User: An arginine stands on a helix in a largely acidic patch of my target, a CBS domain-containing protein from Alcaligenaceae. The binder is an antibody Fv.

Target: MQIAEIMTRDVAFLSADEPIQRAAQLMADLDIGSVPVCDGRRLVGVVTDRDIAVRCTAAGAPASTRVREAMTPHVSWCYADEDAETVKAKMRDEQIRRLPILGTNNELVGVVSLGDLATRAGGTDDALAGISEPARASGELFR

Starting design: VH: QVQLVQSGAEVKKPGASVKVSCKAFGYTFTRYIIHWVRQAPGQGLEWVGWINPKKGKTNYAQKFQGRVTMTRDTSISTAYMELSRLRSDDTAVYYCARMNLQSLILDIWGQGTMVTVSS VL: DIQMTQSPSSVSASVGDRVTIACRASESLSSRLNWYQQRPGKAPQLLIYADGILKSGVPSRFSGSGSGTDFTLTINSLQPEDFATYYCQQSFQKPYTFGGGTKLEIK

Modelled complex:
């Protein structure tokens, strides 16, 4: 089963050219600590509330600072045509609860959670046990 | 099929309150912010506010601060908007709409609930 | 708040005509301008998002253009079902405000 058959296609993300104020507003509104960053449709990084606090606010940078300047460009991800069992193993091993999924031309096309894999793929008790523990490392979803 | 179904029309007197419900079908209710938008007869669309069903966080347009309360019941996938101290200029169709997270657009709309405020 | 100004407030046109509707934002938007169609007695429906991307199932006679503060919805070769009210909306910054609407009427 390919991950594309399981993934959620509605993913909140930012343009790299949007202000960090926008990033903070999304984090507050959606109760999340990190947001994927795209240039056009291509995943180029992740921005976290820690990135904004440490890299921008601490340096006196204005709220208009572009997300590109605050973000972490290294992210963990998988392709949409990858096998669901391979993706489950990666997420369990890296303690990732939500993983960005890329399609053709490395465009962001979705997100998958271990909960999604348990519901759609079946036979995911080991992976689900790993993610059912609270707050293991929410920021690692986008490493 | 993905849809939002709202409660029926209401007629109220000035000074009363109204509570409109919006039940979600066909998607995970807690993943999407629900907006409330109203439209007075013959007029344009006016944003009232929104609720994030996950933890119940809300944002209201300043015009409605102190008179509107948005809530939800996640066990029945239902959002609510309550408007108090009604006036005749609150007469409108009240819509709920789901925000698509990718583009931050209102992609699914309820059918609307007519609220009439008259003496 | 970002104010959205639409013009004209109404326009009369015939089937087959080309119509343009303007929308201006009080601040620059970053790919967050959307267009909705509302037929009488119905809820609004999304037509166009991200300044010019058609929602799936929307006819190609609809197009959106513009950037920054100035945006245009164009309908080529009007059809009878296109006589409705059209709203722009920004989803760049809360509150996500709407334009005042443009009523498209049959001549």
């Amino acid at each position: 089963m390919q991950i594309a058959e399981i993934m959620t296609r509605d993913v909140a993300f930012l343009s790299a050219d949007e202000p960090i104020q926008r990033a903070a507003q999304l984090m507050a509104d959606l109760d999340i600590g990190s947001v994927p960053v795209c240039d056009g449709r291509r995943l180029v990084g992740v921005v976290t509330d820690r990135d904004i606090a440490v890299r921008c606010t601490a340096a006196g940078a204005p709220a208009s600072t572009r997300v590109r300047e605050a973000m972490t460009p290294h992210v963990s991800w998988c392709y949409a045509d990858e096998d669901a069992e391979t993706v489950k193993a990666k997420m369990r091993d890296e303690q990732i609860r939500r993983l960005p999924i890329l399609g053709t031309n490395n465009e962001l096309v979705g997100v998958v959670s271990l909960g999604d894999l348990a519901t759609r793929a079946g036979g995911t008790d080991d992976a689900l046990a790993g993610i059912s523990e609270p707050a293991r490392a929410s920021g690692e979803l986008f490493r | 099929q993905v849809q939002l179904v709202q409660s029926g029309a209401e007629v109220k007197k000035p000074g009363a309150s109204v509570k409109v419900s919006c039940k979600a079908f066909g998607y995970t209710f807690t993943r999407y912010i629900i907006h409330w938008v109203r439209q007075a007869p013959g007029q344009g669309l006016e944003w009232v506010g929104w609720i994030n069903p996950k933890k119940g966080k809300t944002n209201y347009a300043q015009k409605f601060q102190g008179r509107v309360t948005m809530t939800r019941d996640t066990s029945i996938s239902t959002a609510y908007m309550e408007l108090s101290r009604l006036r005749s200029d609150d007469t409108a169709v009240y819509y709920c709409a789901r925000m698509n997270l990718q583009s931050l657009i209102l992609d699914i709309w309820g059918q609307g609930t007519m609220v009439t405020v008259s003496s | 708040d970002i104010q959205m100004t639409q013009s004209p407030s109404s326009v009369s046109a015939s089937v087959g005509d080309r119509v343009t509707i303007a929308c201006r934002a009080s601040e620059s938007l970053s790919s967050r301008l959307n267009w909705y169609q509302q037929r009488p007695g119905k809820a609004p429906q999304l037509l166009i998002y991200a300044d010019g991307i058609l929602k799936s199932g929307v006819p190609s006679r609809f197009s959106g253009s513009g950037s920054g503060t100035d945006f245009t919805l164009t309908i080529n070769s009007l059809q009878p079902e296109d006589f409705a009210t059209y709203y722009c909306q920004q989803s760049f910054q809360k509150p996500y405000t709407f334009g005042g609407g443009t009523k498209l009427e049959i001549k």

How do they meet?

Model: Every structure and binding outcome here is a model's prediction, not a measurement. H: and L: mark the binder's heavy and light chains, each numbered sequentially; target residues have no prefix.

That arginine, Arg22, hydrogen-bonds to CDR-L3. CDR-H3 meets Asp10, Ala12, Phe13 and Leu26, while CDR-H2 lies along Ala28, Asp29 and Asp31.

User: For the first round, what is your best estimate: do H:Tyr32 to His and L:Leu29 to Ile strengthen, weaken or preserve binding?

Model: Preserve it, by this estimate. Histidine packs against and hydrogen-bonds to Asp10 as tyrosine does, and neither side chain at L:29 steadily touches the target. Only improvements carry forward, so the start remains the best design so far.

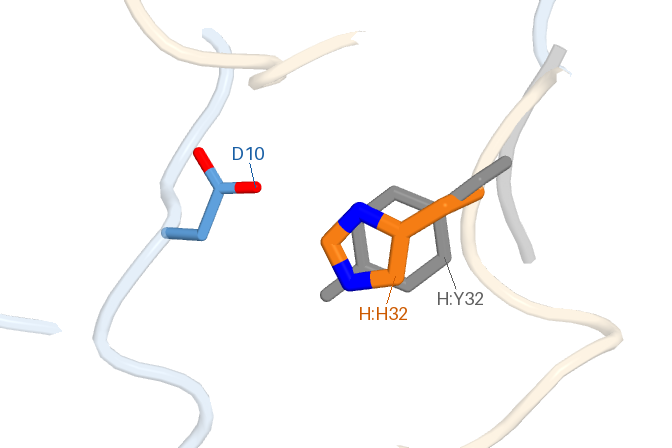
H:Tyr32 to His beside Asp10, with the old side chain gray, the new one orange and target residues blue. In every panel, a dashed line is a polar contact in that particular model; the discussion ignores those that don't recur across predictions.

User: What happens to binding with L:Arg32 to Asn?

Model: It is predicted to stay level. Arginine forms a salt bridge with Glu18 but sits near the like-charged Arg22. Asparagine instead packs against and hydrogen-bonds to Arg22, while L:Phe92 loses its backbone bond there. Gains and losses may cancel.

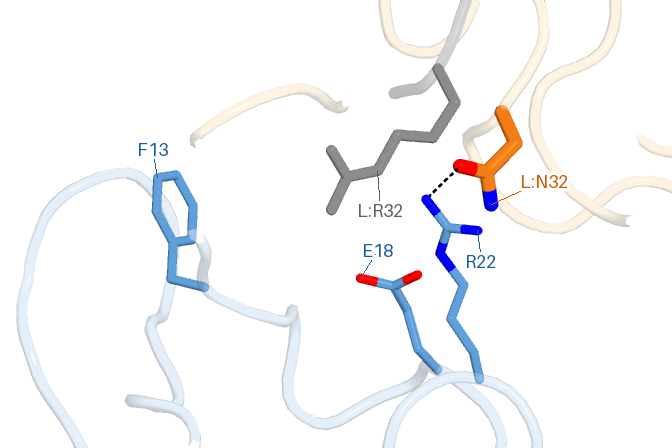
L:Arg32 to Asn with Phe13, Glu18 and Arg22.

User: Do L:Arg32 to Asp and L:Gln93 to Asp push affinity up or down?

Model: Far down, in the prediction, with no reliable pose to inspect. Aspartate might repel Glu18, the arginine's former partner, but L:Gln93, which grazes Gln21, Arg22 and Gln25, changes too, so neither can take the blame alone.

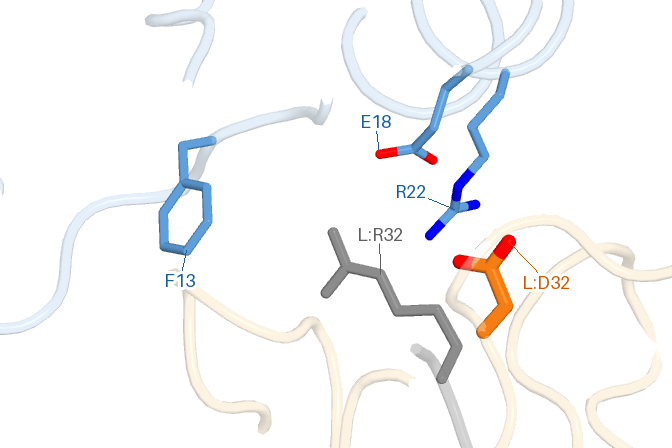
L:Arg32 to Asp with Phe13, Glu18 and Arg22.

User: Characterise the outcome of H:Thr28 to Asn with L:Ser30 to Phe.

Model: Improved predicted binding, and both carry forward. Serine only brushes Glu18, whereas phenylalanine lies across Asp17, Glu18 and Pro19; H:Asn28 merely grazes Asp126. Asp10 also trades its hydrogen bond with H:Tyr32 for two with the CDR-H3 backbone. The ring's broad packing is a plausible cause, though this round does not isolate it.

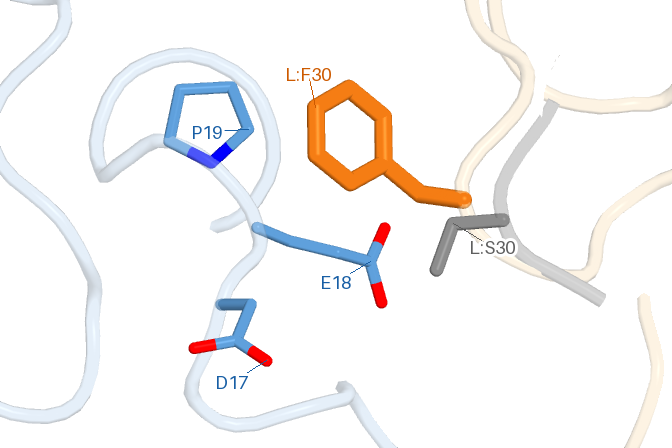
L:Ser30 to Phe with Asp17, Glu18 and Pro19.

User: Would H:Gln102 to Ile with L:Phe30 to Tyr strengthen, weaken or preserve binding?

Model: Preserve it, by this estimate, relative to the best design so far. Isoleucine rests against Asp10, but the Phe13 contact and both backbone bonds to Asp10 go. Tyrosine still covers Glu18 and Pro19.

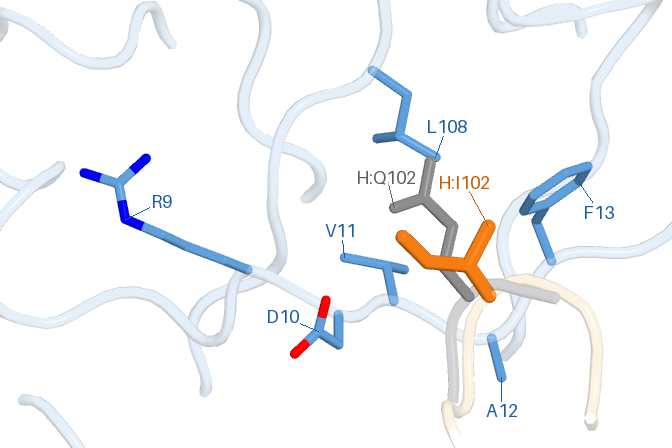
H:Gln102 to Ile with target residues including Asp10 and Phe13.

User: What happens when the binder carries L:Phe30 to Arg?

Model: Predicted binding deteriorates sharply, and no dependable pose emerges. Despite the acidity of Asp17 and Glu18, the surface they form with Pro19 seems to suit a flat ring better than a flexible positive side chain.

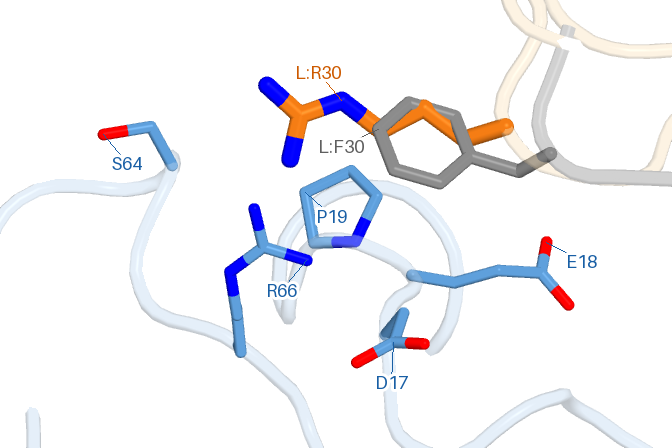
L:Phe30 to Arg with target residues including Asp17, Glu18 and Pro19.

User: In your opinion, do H:Thr30 to Lys and L:Phe30 to Tyr move affinity up or down?

Model: Neither direction, as modelled. Tyrosine keeps the ring's packing, and H:30 has no steady contact either way. Elsewhere, H:Lys54 gains a hydrogen bond to Asp31's backbone as H:Lys57 loses one to Ala28's.

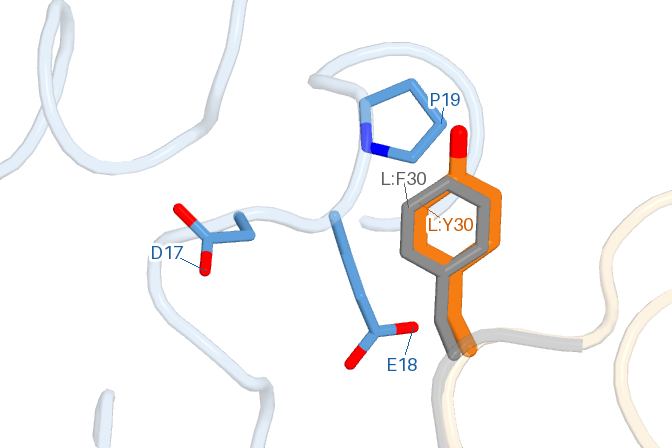
L:Phe30 to Tyr with Asp17, Glu18 and Pro19.

User: Characterise the round with H:Lys55 to Gln and H:Asn100 to Asp.

Model: Impaired predicted binding. The lysine's salt bridge with Asp31 disappears, as do the asparagine's hydrogen bond and the neighbouring backbone bonds to Asp10. Both substitutions make the binder more negative beside target acids, so either could be responsible.

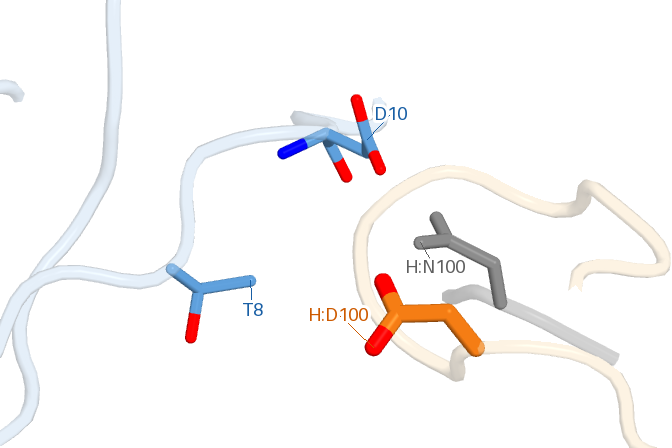
H:Asn100 to Asp with Thr8 and Asp10, the old binder overlaid on the new pose.

User: Do H:Asn52 to Glu and L:Ser91 to Arg strengthen, weaken or preserve binding?

Model: Weaken it greatly, by this estimate, leaving the pose uncertain. Beforehand, H:Asn52 hydrogen-bonds to Asp29's backbone, and L:Ser91's backbone to Arg22. Each substitution may bring a bulkier, like-charged group up to its partner.

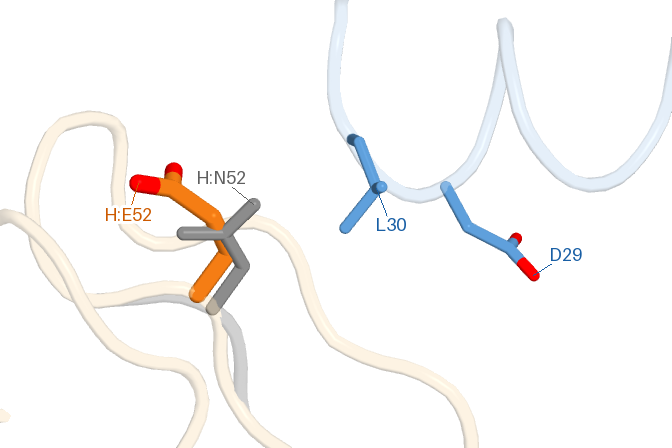
H:Asn52 to Glu with Asp29 and Leu30.

User: What happens with H:Tyr32 to Ser and H:Asn100 to Asp?

Model: Binding is expected to deteriorate. Both positions let go of Asp10, the backbone bonds to it vanish, and the pose shifts. This second setback involving H:Asp100 suggests repulsion from Asp10, though losing tyrosine's packing may contribute.

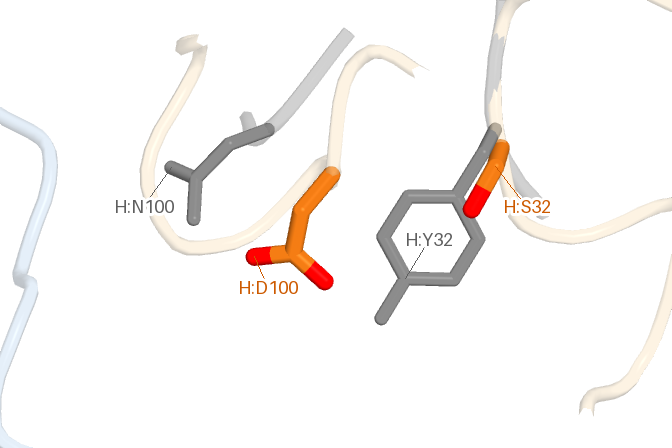
H:Asn100 to Asp and H:Tyr32 to Ser, the old binder overlaid on the new pose.

User: Does H:Ser103 to Gly push affinity up or down?

Model: Up, in the prediction, so glycine is kept. The contacts do not explain it: neither residue steadily touches the target, and H:Tyr32 stops packing against Asp10. Glycine may let the loop bend more comfortably.

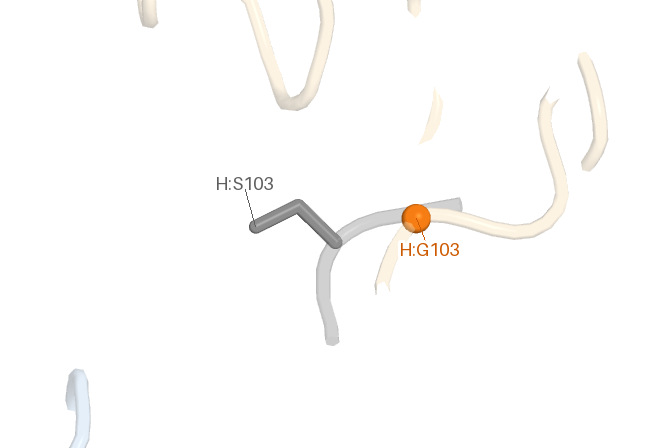
H:Ser103 to Gly, with no target residue near enough to draw.

User: Characterise the outcome of H:Tyr32 to Asp with L:Phe30 to Tyr.

Model: Impaired binding, as computed. A faint contact with Asp10 becomes a meeting of two negative charges, and the pose shifts. L:Tyr30 keeps the ring's packing and is tolerated in earlier rounds, making the aspartate the likelier cause.

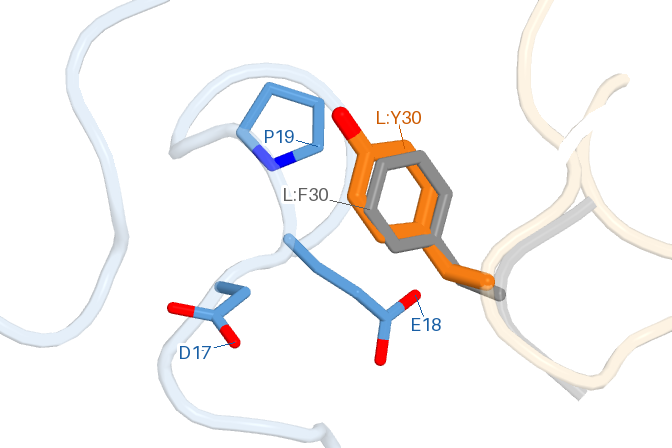
L:Phe30 to Tyr beside Asp17, Glu18 and Pro19.

User: Would H:Lys54 to Arg and L:Phe92 to Tyr strengthen, weaken or preserve binding?

Model: Preserve it, by this estimate. Arginine turns a glancing contact with Asp31 into a salt bridge. Tyrosine holds Arg22 but exchanges Pro19 for Glu18, and in the shifted pose L:Phe30 also leaves Pro19, perhaps offsetting the gain.

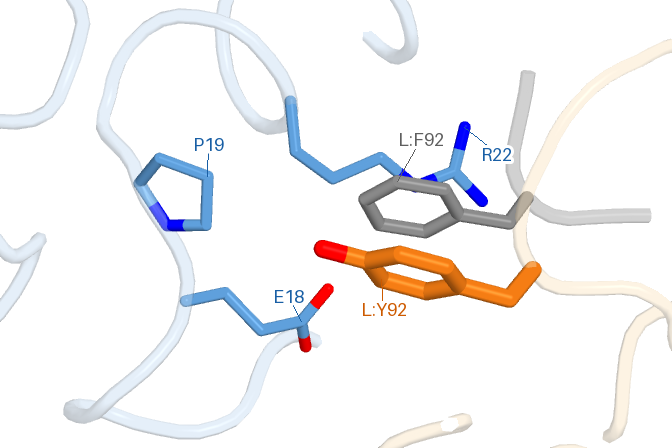
L:Phe92 to Tyr with Glu18, Pro19 and Arg22.

User: What happens when the binder carries H:Asn100 to Leu and H:Gln102 to Leu?

Model: Predicted binding improves, and both are kept. The pose shifts, and H:Leu100 packs against Asp10, which the asparagine by now only skims. H:Leu102 retains the backbone bond to Asp10 and adds contact with Phe13, while L:Phe92 gains Glu18. Nonpolar side chains may fit here because the backbone supplies the hydrogen bonding.

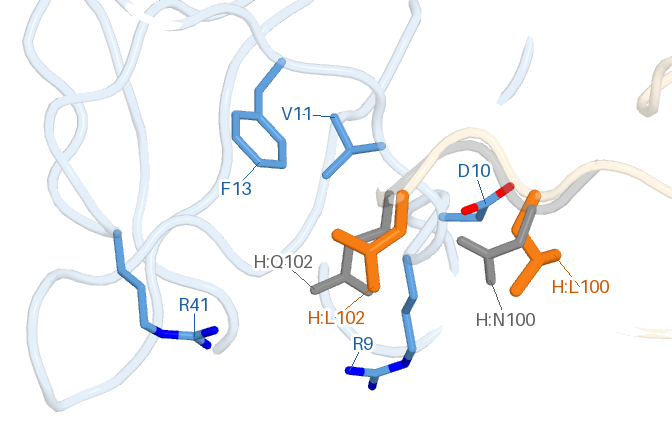
H:Asn100 to Leu and H:Gln102 to Leu with target residues including Asp10, Val11 and Phe13.

User: Does L:Phe92 to Tyr alone push affinity up or down?

Model: Neither direction, the model suggests. Tyrosine stays against Arg22 and makes a backbone hydrogen bond to it, but gives up Glu18 and Pro19, apparently an even trade.

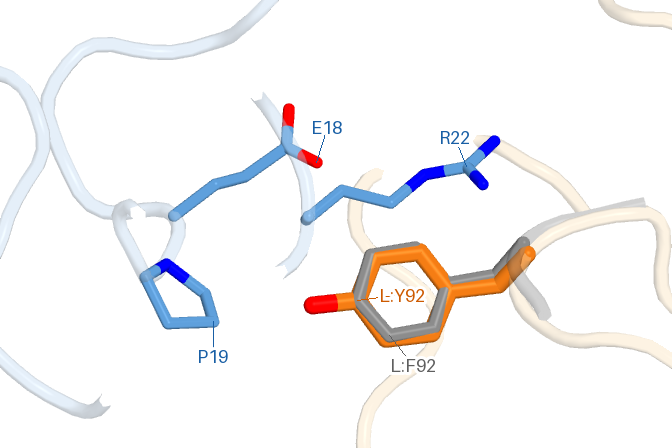
L:Phe92 to Tyr with Glu18, Pro19 and Arg22, the old binder overlaid on the new pose.

User: Characterise the round with H:Leu100 to Arg and L:Phe30 to Lys.

Model: Impaired predicted binding. Arginine adds a salt bridge with Asp10 in a shifted pose, but lysine scarcely reaches Asp17 and abandons Glu18 and Pro19. Losing the ring probably dominates, echoing arginine at L:30.

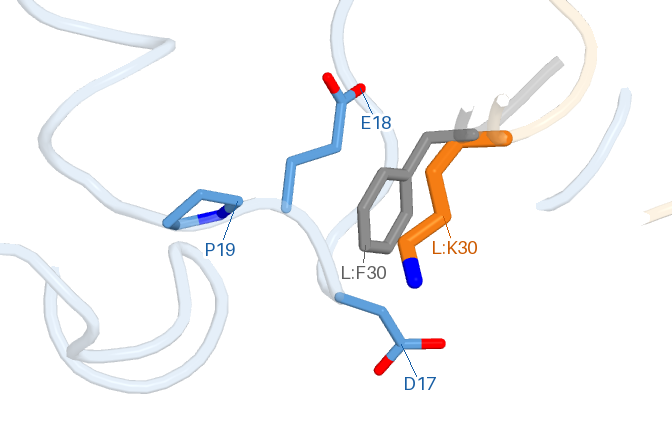
L:Phe30 to Lys with Asp17, Glu18 and Pro19.

User: Do H:Asn52 to Tyr and L:Arg32 to Asn strengthen, weaken or preserve binding?

Model: Strengthen it, by this estimate, and both are kept. Tyrosine swaps a bond to Asp29's backbone for hydrophobic packing against Leu30. L:Asn32 hydrogen-bonds to both Glu18 and Arg22, replacing arginine's Glu18 salt bridge and bond to Phe13's backbone. As the pose shifts, L:Ala50 meets Phe13, H:Lys55 loses its Asp31 salt bridge and L:Phe92 leaves Glu18. Since L:Asn32 alone is neutral in the starting design, the gain may depend on the tyrosine or the changed surroundings.

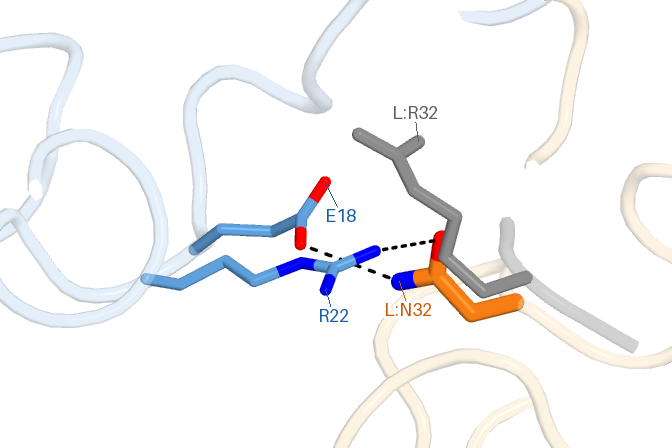
L:Arg32 to Asn with Glu18 and Arg22, the old binder overlaid on the new pose.

User: Which design is best overall?

Model: The one combining H:Asn28, H:Tyr52, H:Leu100, H:Leu102, H:Gly103, L:Phe30 and L:Asn32. It is predicted to bind far better than the start, with a confidently modelled interface.

Its sequence: VH: QVQLVQSGAEVKKPGASVKVSCKAFGYNFTRYIIHWVRQAPGQGLEWVGWIYPKKGKTNYAQKFQGRVTMTRDTSISTAYMELSRLRSDDTAVYYCARMLLLGLILDIWGQGTMVTVSS VL: DIQMTQSPSSVSASVGDRVTIACRASESLFSNLNWYQQRPGKAPQLLIYADGILKSGVPSRFSGSGSGTDFTLTINSLQPEDFATYYCQQSFQKPYTFGGGTKLEIK

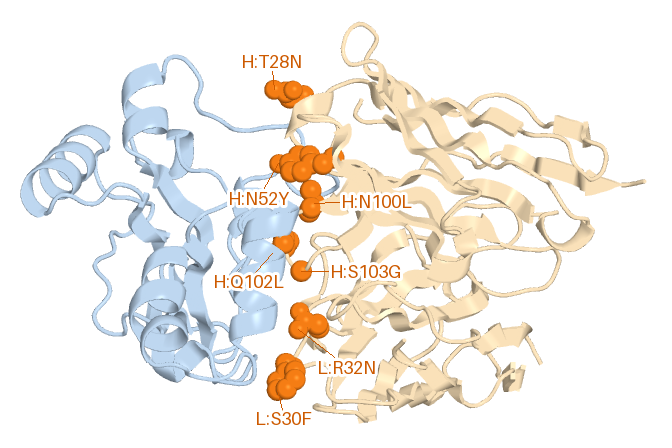
The final complex, target pale blue and binder pale orange, with side chains that differ from the start as orange spheres.

User: What does this target want from a binder?

Model: The predictions favor an aromatic ring at L:30 over Asp17, Glu18 and Pro19, and another at L:92 against Arg22. A neutral amide at L:32 can link the oppositely charged Glu18 and Arg22. In CDR-H3 they favor leucines at H:100 to H:102 along Asp10 to Phe13, backbone bonds to Asp10, and glycine at H:103. In the best design, H:Leu104, H:Trp50 and H:Tyr52 cover Leu26, Asp29 and Leu30, while H:Lys54, H:Lys57 and L:Lys94 pair with Asp31 or Asp29.

They disfavor aspartate at H:32 or H:100 near Asp10, and a positive side chain replacing the L:30 ring. Acids at H:52, L:32 or L:93 and arginine at L:91 are also suspect, though each appears only alongside another substitution. Overall, the predictions favor close packing with backbone hydrogen bonds over simply adding salt bridges.